Student: The target is PtpB, a low molecular weight protein-tyrosine-phosphatase from Staphylococcus. Its site mixes charges of both signs with exposed hydrophobic side chains. How can a binder cover the greasy parts without leaving a buried charge unpaired?

The target sequence: MRIIFVCTGNTCRSPMAEGIAKSVMPEHDIASRGIMAHQQQPLAQNTQRLLHQNGYPQKEHSEPLTEKDVNADIILTMTPDHTHLIRSIYGNDVNVQTLTSFVGSNGYVKDPFGGSIAVYEETFKQLKDLVLKLKDQIPEA

The starting 89-residue minibinder: SEKKKKELKEAMDKPMEENREGKGNAETYLKLKEKIGQFDLSEEQKRLVDIQIKKLMKIAEAEEPSEEEKILRKAILGILGDFVKRLLA

A model of the two together, with the target as the first chain:
């Protein structure tokens, strides 16, 4: 399956989810994007550090979400605001929902931008749990 | 540049405050667009900001926005807020 994780900037949250998912379900086509991403921005240093410390792959730079991405098998957003905005821009028939909703969990993945390493660690732990639940709910290739 | 950042922060805080009060104001949204426009944006970011401000303006035309319009207003302001935070960094 082609699975795309989406946040606002593609530097903090969605690259974490991508790196974890590529490691635990490598048979799927995993990517990440940002709705308002500036192309070619480095990942947040704390995101890079946490992916490196855990031996997870990391993308080289941020990428904006575009029309080419809306045909993915599923788009998994960090927050309901992302989901609503994607539907508003690209149409109500896009297969998009929050990562938390897809796996049957409550809440959303809060933006750690501007926070300490402890805030990023909290986000990382949350995303790892959610991605492991995602793996359990999607068919193996 | 500190002056631009201060003005952008104020321009983003105002519509966020208004939304928490259940309100929307076209003049506030135009001011926000103006202050964001003083920063170096990609062409894609410029287009997306313009589209989102136009949607906010359309919602502000209604005396009583629908529940769907309120949800969209909140989502647009949330995402623009995330974006502005990065411009201010």
């Amino acid at each position: 399956m082609r699975i795309i994780f989406v946040c606002t900037g593609n530097t903090c949250r969605s690259p974490m989810a991508e790196g974890i998912a590529k490691s635990v379900m490598p048979e799927h086509d995993i990517a990440s994007r940002g709705i308002m991403a500036h192309q070619q921005q480095p990942l947040a240093q704390n995101t890079q550090r946490l992916l490196h410390q855990n031996g997870y792959p990391q993308k080289e730079h941020s990428e904006p979400l575009t029309e080419k991405d809306v045909n993915a098998d599923i788009i998994l957003t960090m927050t309901p605001d992302h989901t609503h905005l994607i539907r508003s821009i690209y149409g109500n028939d896009v297969n998009v929902q929050t990562l938390t909703s897809f796996v049957g969990s409550n809440g959303y993945v809060k933006d750690p931008f501007g926070g300490s390493i402890a805030v990023y660690e909290e986000t990382f732990k949350q995303l790892k749990d959610l991605v492991l639940k995602l793996k359990d709910q999607i068919p193996e290739a | 540049s500190e002056k631009k950042k201060k003005e952008l922060k104020e321009a983003m805080d105002k519509p966020m405050e208004e939304n928490r009060e259940g309100k929307g104001n076209a003049e506030t949204y135009l001011k926000l667009k103006e202050k964001i426009g003083q920063f170096d944006l990609s062409e894609e970011q410029k287009r997306l900001v313009d589209i989102q401000i136009k949607k906010l303006m359309k919602i502000a035309e209604a005396e009583e926005p629908s529940e769907e319009e309120k949800i969209l207003r909140k989502a647009i302001l949330g995402i623009l807020g995330d974006f502005v935070k990065r411009l201010l960094a």

Tutor: We can compare each mutant with the parent sequence, meaning the best design so far. Every structure and every effect on binding here comes from computation, not experiment.

Student: Take Q38→G. Binder Q38, in helix 2, has no lasting contact with the target. Is predicted binding diminished?

Tutor: Yes, diminished, so Q38 stays. Glycine makes no lasting contact either, so contacts don't explain this. Its flexibility may destabilize the helix.

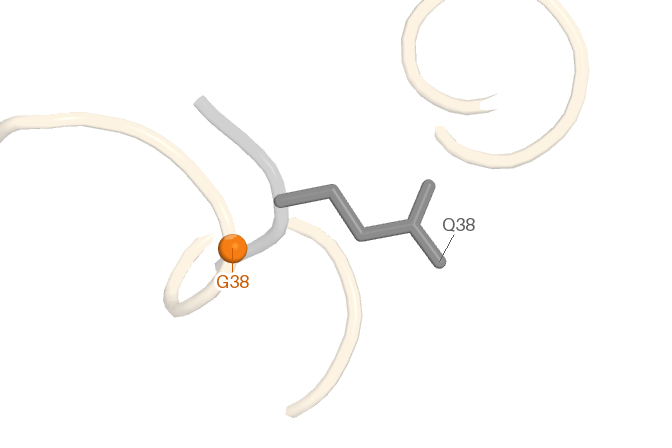
Q38→G, with the old side chain gray and the new orange; target residues, blue in close-ups, are too distant to appear here. The close-ups each come from a single predicted structure, whose polar contacts are dashed; the text counts only contacts that most of the models share.

Student: Binder I79, in helix 4, rests against target D81, H82 and L85. Is the I79→V mutant predicted to bind more tightly than the parent sequence?

Tutor: Yes, more tightly, and V79 is carried forward. Valine keeps target D81 and L85 but loses H82. The smaller side chain may settle more easily in this particular background, though the contacts give no clear reason.

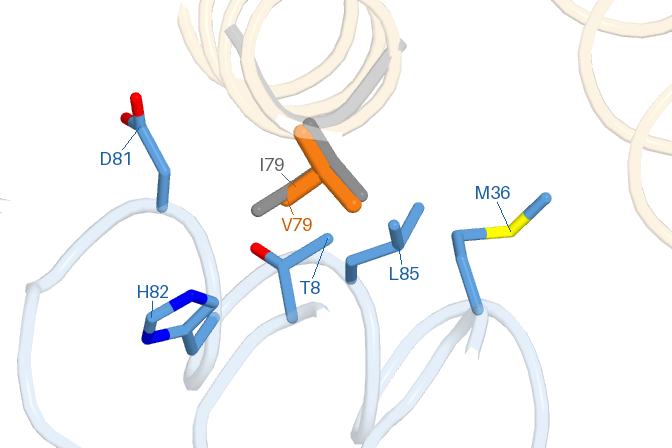
I79→V with target T8, M36, D81, H82 and L85.

Student: Binder D82, in helix 4, hydrogen-bonds to target T8 and forms a salt bridge with R13, near the target's like-charged D111. In short, what is the expected effect of D82→N?

Tutor: It is expected to diminish binding greatly, and is dropped. Asparagine still touches target T8 but loses both the hydrogen bond and the salt bridge. Pairing with target R13 apparently outweighs any repulsion from D111.

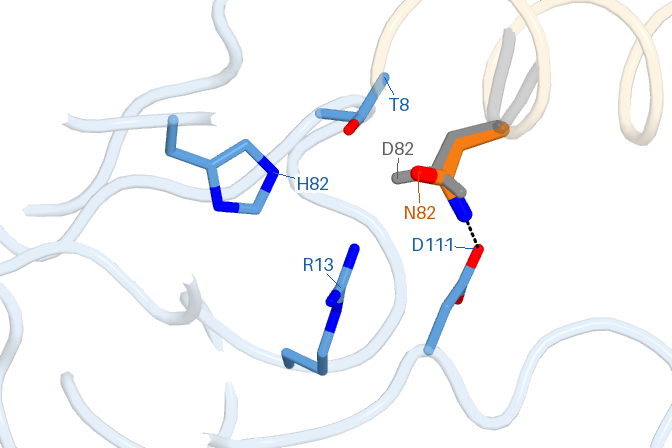
D82→N with target T8, R13, H82 and D111.

Student: Binder I76, in helix 4, only grazes target L85. After I76→V, how well does it bind?

Tutor: Far less well, by prediction, so I76 stays. The mutant cannot be placed reliably on the target, leaving no contacts to interpret. Perhaps bulk here supports the binder's own fold.

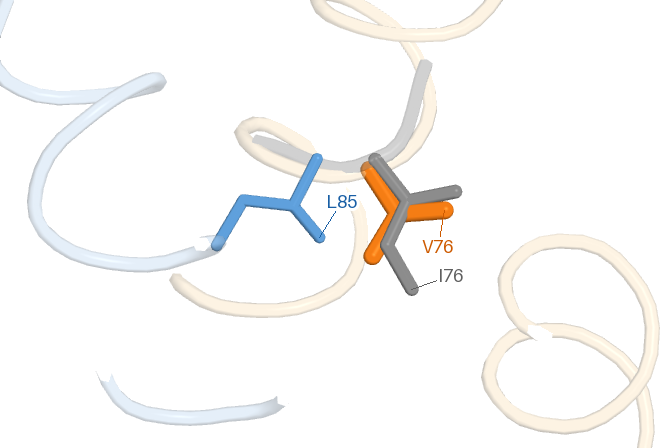
I76→V, laid onto the parent sequence's pose, with target L85.

Student: Binder R86, in helix 4, forms a salt bridge with target D111 and lies against F113, near the target's positive R13. Does the R86→M mutant bind less well?

Tutor: No, it is predicted to bind about as well, and R86 stays. Methionine touches target G9 instead. Losing an attraction and a repulsion together may roughly cancel out.

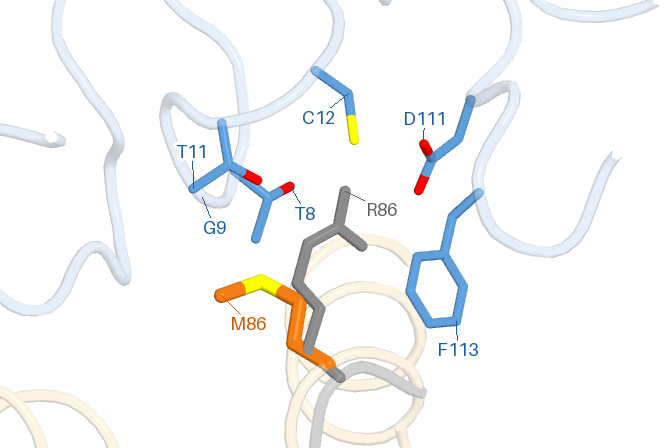
R86→M with target G9, D111 and F113 among the surrounding residues.

Student: Is binding diminished if that same arginine, beside target D111 and F113, undergoes R86→P?

Tutor: Yes, predicted binding falls sharply, and proline is not kept. It touches target F113, and binder V79 and L80 gain contact with target M36, but binder Q45 and K55 lose their hydrogen bonds to the target backbone. Since methionine is tolerated without the salt bridge, the likely cause is proline distorting the helix.

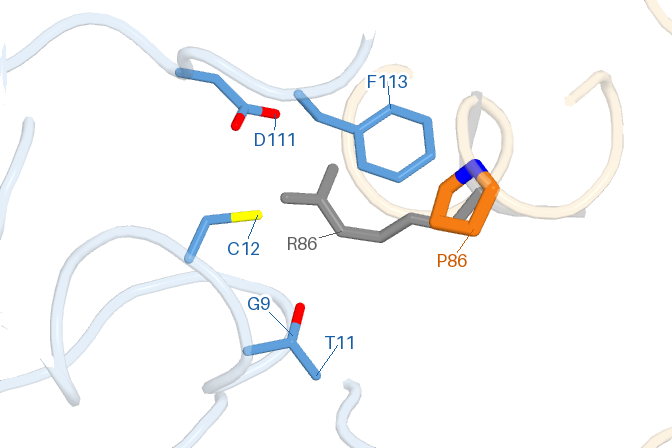
R86→P with target G9, T11, C12, D111 and F113.

Student: Back to binder D82, partner of target T8 and R13. Does the D82→E mutant bind more tightly than the parent sequence?

Tutor: Yes, more tightly in the model, so E82 joins the parent sequence. It keeps both partners, adds a hydrogen bond to target H82 and touches target D111. Binder V79 also meets target H82. The extra methylene plausibly positions the negative charge better.

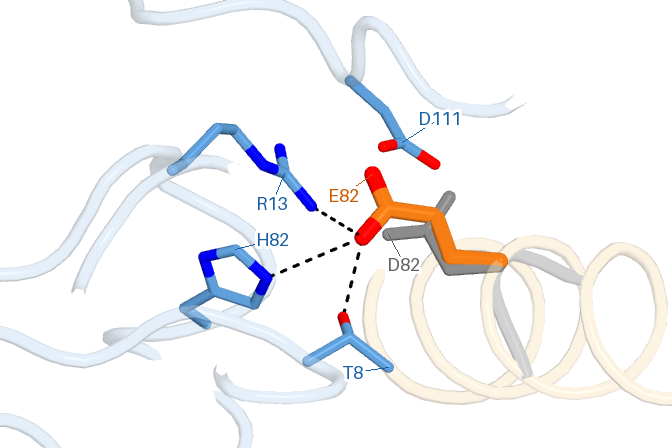
D82→E with target T8, R13, H82 and D111.

Student: Binder E44, in helix 3, has no persistent target partner. What is the expected effect of E44→H?

Tutor: It is expected to enhance binding, and H44 is carried forward. Histidine hydrogen-bonds to the backbone of target I35 and leans on target P64. Binder S42 meets target H38, binder I51 meets target I89, and binder R47 forms a salt bridge with target E67, although binder E82 loses its bond to target H82. Histidine seems to anchor helix 3 against these loops.

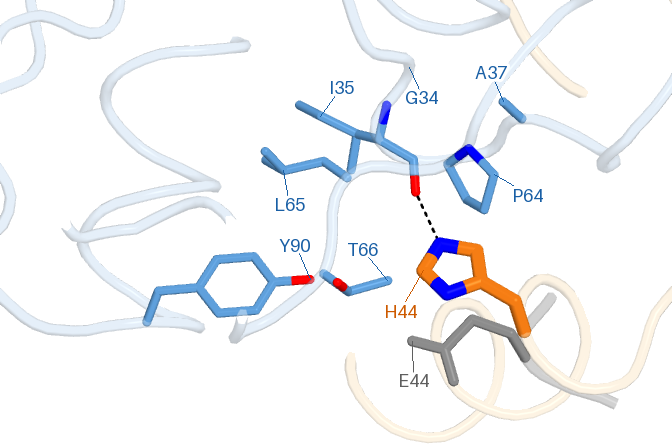
E44→H with target G34, I35, A37, P64, L65, T66 and Y90.

Student: Binder V79 now touches target D81, H82 and L85. After the reversal V79→I, how well does it bind?

Tutor: About as well as before, by prediction, so V79 stays. Isoleucine touches the same residues; binder L72 gains target L85, while binder R47 loses its salt bridge. Valine's earlier advantage apparently depends on the surrounding sequence.

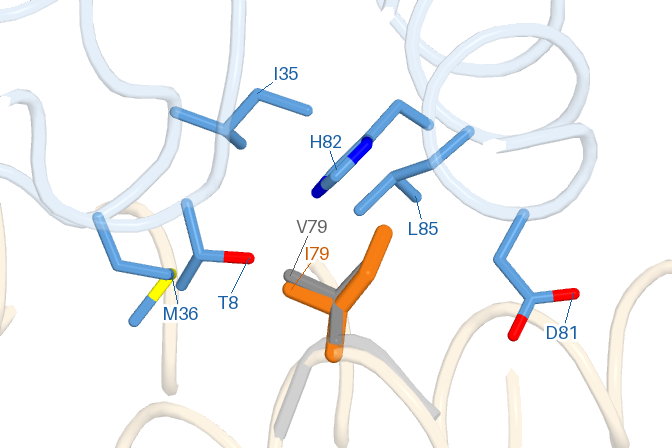
V79→I with target T8, I35, M36, D81, H82 and L85.

Student: Binder L48, in helix 3, sits against target M36. Is the L48→W mutant predicted to bind less well?

Tutor: Yes, less well, so L48 stays. Tryptophan reaches target I35, M36 and I89 and hydrogen-bonds to the I35 backbone, and helix 4 gains some packing. However, binder R47, I51 and Q52 lose target E67, I89 and L85, respectively. The large ring probably makes its contacts by displacing its neighbours.

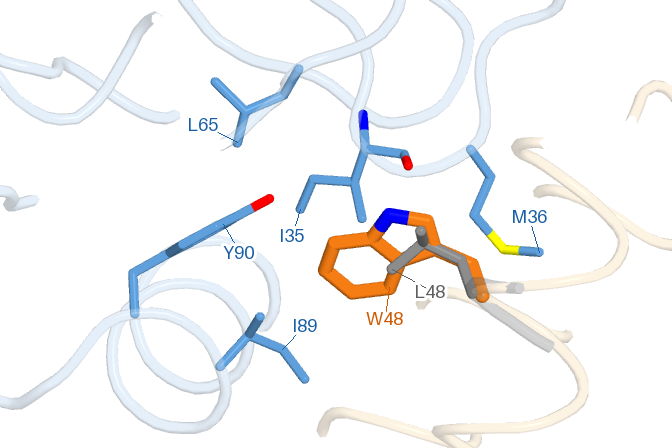
L48→W with target I35, M36, L65, I89 and Y90.

Student: Binder V49, in helix 3, just brushes target M36. Is binding diminished in the V49→Y mutant?

Tutor: No, predicted binding is essentially unchanged, and V49 stays. Tyrosine also only skims target M36, while binder E82 regains its bond to target H82. The ring seems to find little extra surface to cover.

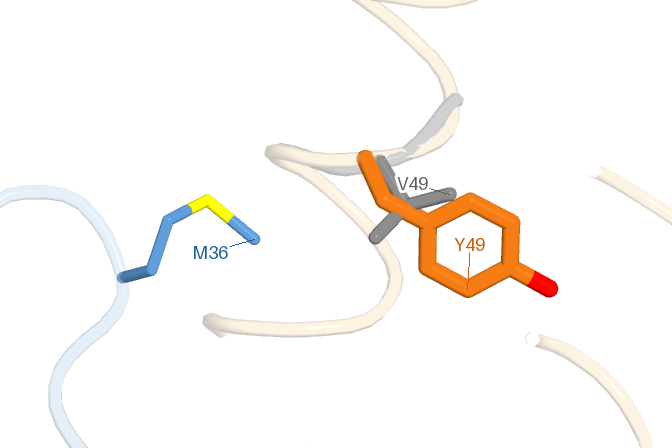
V49→Y with target M36.

Student: Binder L30, in helix 2, has no stable contact with the target. Does the L30→K mutant bind more tightly?

Tutor: No, about as tightly in the model, so L30 stays. Lysine finds no partner either, presumably because it lies away from the interface.

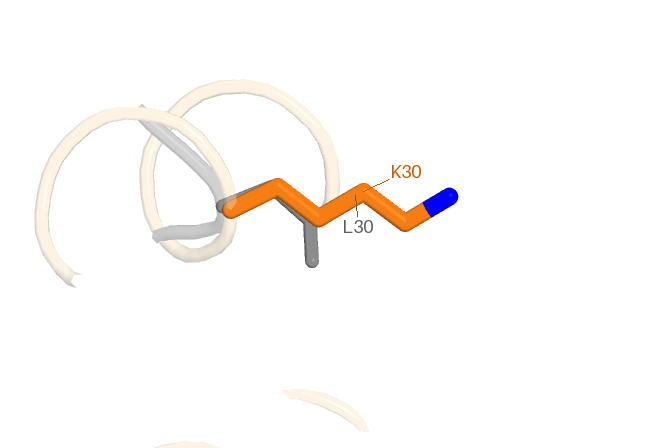
L30→K, with no target residue near enough to draw.

Student: Binder I76 makes only glancing contact with target L85. What is the expected effect of I76→M?

Tutor: Essentially none is expected, and I76 stays. Methionine presses more fully against target L85, while binder K55 loses its packing against target S88. Together with the valine result, this suggests the position needs enough hydrophobic bulk, with some freedom of shape.

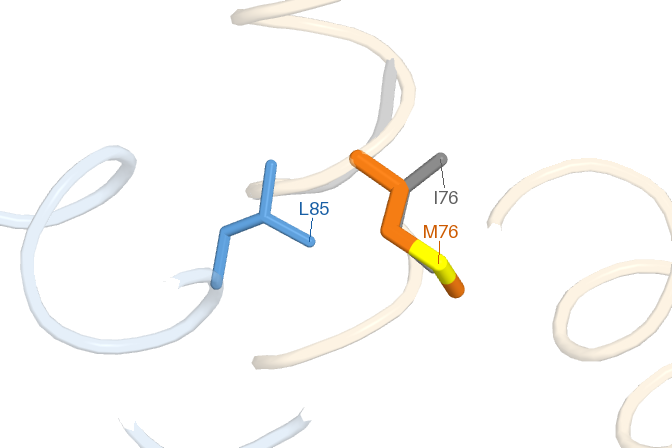
I76→M with target L85.

Student: Binder A89, in the terminal loop, touches target F113. After A89→L, how well does it bind?

Tutor: Predicted binding is much as before, so A89 stays. Leucine touches the same ring, and its extra size seems to add nothing.

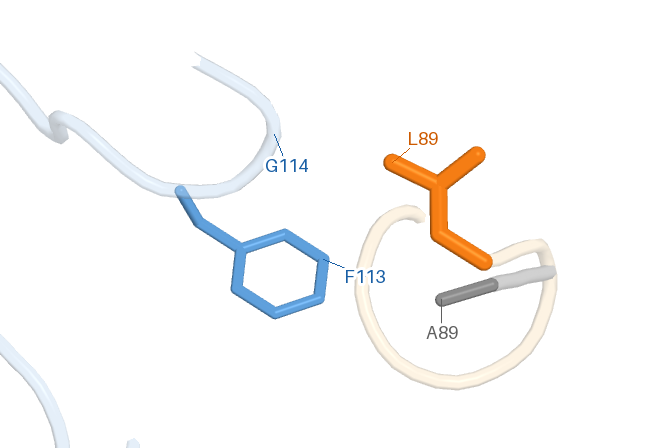
A89→L with target F113 and G114.

Student: With A89→V at that same contact with target F113, does the mutant bind less well?

Tutor: No, about as well by prediction, and again alanine remains. Valine also meets target F113. A chain end may be mobile enough to accommodate any of these side chains.

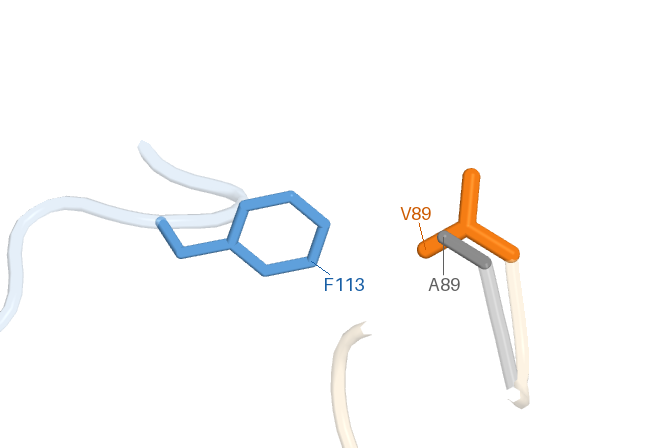
A89→V with target F113.

Student: Binder R86 still contacts target D111 and F113, near R13. Is binding diminished by R86→M now that the parent sequence has E82 and H44?

Tutor: No, predicted binding is about the same, and R86 stays. Methionine touches target G9 and F113, and binder E82 regains its bond to target H82. The salt bridge to target D111 looks dispensable in both backgrounds.

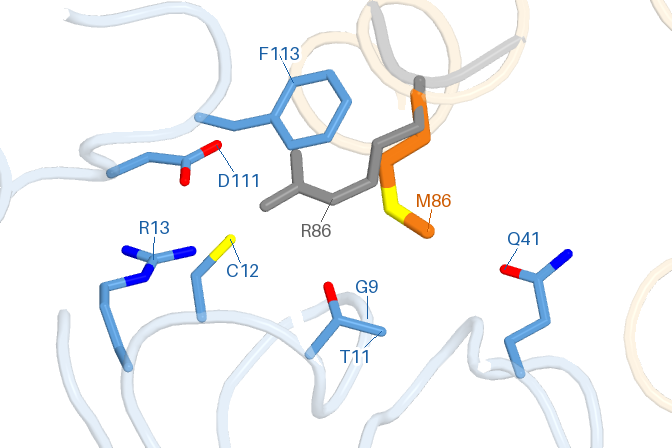
R86→M with target G9, R13, D111 and F113 among its neighbours.

Student: Binder A75, in helix 4, lies against target D81. Does the A75→R mutant bind more tightly than the parent sequence?

Tutor: No, it is predicted to bind far less tightly, so A75 stays. Arginine forms a salt bridge with target D81 and touches target P80 and H84, with some gains elsewhere. But binder I51 loses its packing against target I89, as do binder K55 and L72 against target S88. A long side chain in this close space probably shifts the helices, at a cost the salt bridge cannot repay.

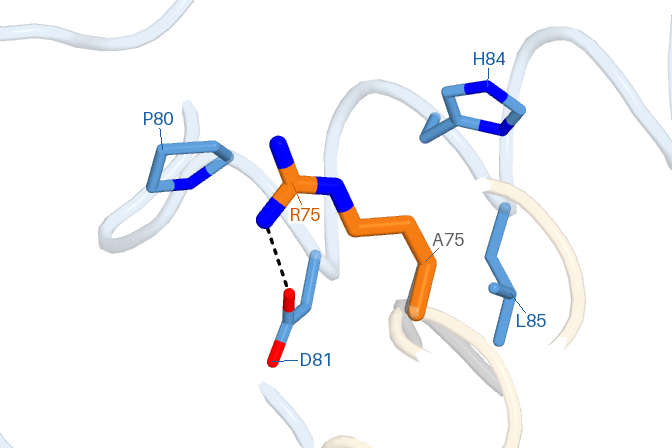
A75→R with target P80, D81, H84 and L85.

Student: Which design is best overall?

Tutor: The one carrying E44→H, I79→V and D82→E, predicted to bind far better than the start: SEKKKKELKEAMDKPMEENREGKGNAETYLKLKEKIGQFDLSEHQKRLVDIQIKKLMKIAEAEEPSEEEKILRKAILGVLGEFVKRLLA

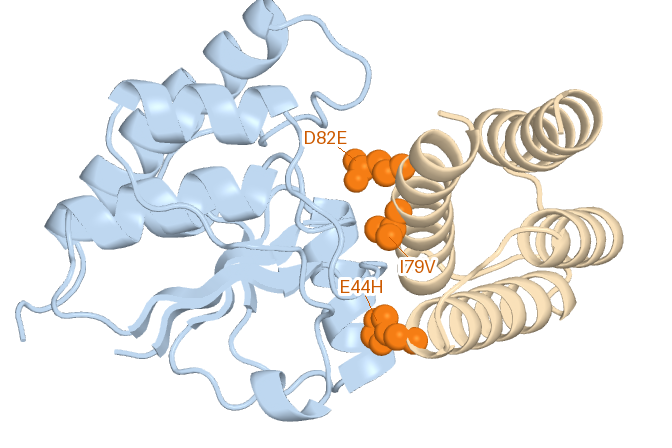
The final complex, with the target pale blue, the binder pale orange and the side chains changed by E44→H, I79→V and D82→E as orange spheres.

Student: So what does this target want from a binder?

Tutor: The predictions favor an acid at binder position 82, preferably glutamate, facing target T8 and R13, and histidine at binder 44 to reach the backbone of target I35. Between them they favor modest hydrophobic side chains: binder L48 on target M36, binder A75 against target D81, and valine or, in the final background, isoleucine at binder 79. Binder 76 does best with isoleucine or methionine.

Binder Q45 and K55 hydrogen-bond to the target backbone, binder K74 pairs with target D81, and binder F83 covers target M36, though no mutant tests these directly. Binder positions 30, 49 and 89 tolerate the substitutions tried, and 86 accepts methionine.

The predictions disfavor neutralizing binder 82, shrinking 76, putting glycine at 38 or proline at 86 within helices, and crowding 48 or 75 with large side chains that gain contacts at their neighbours' expense.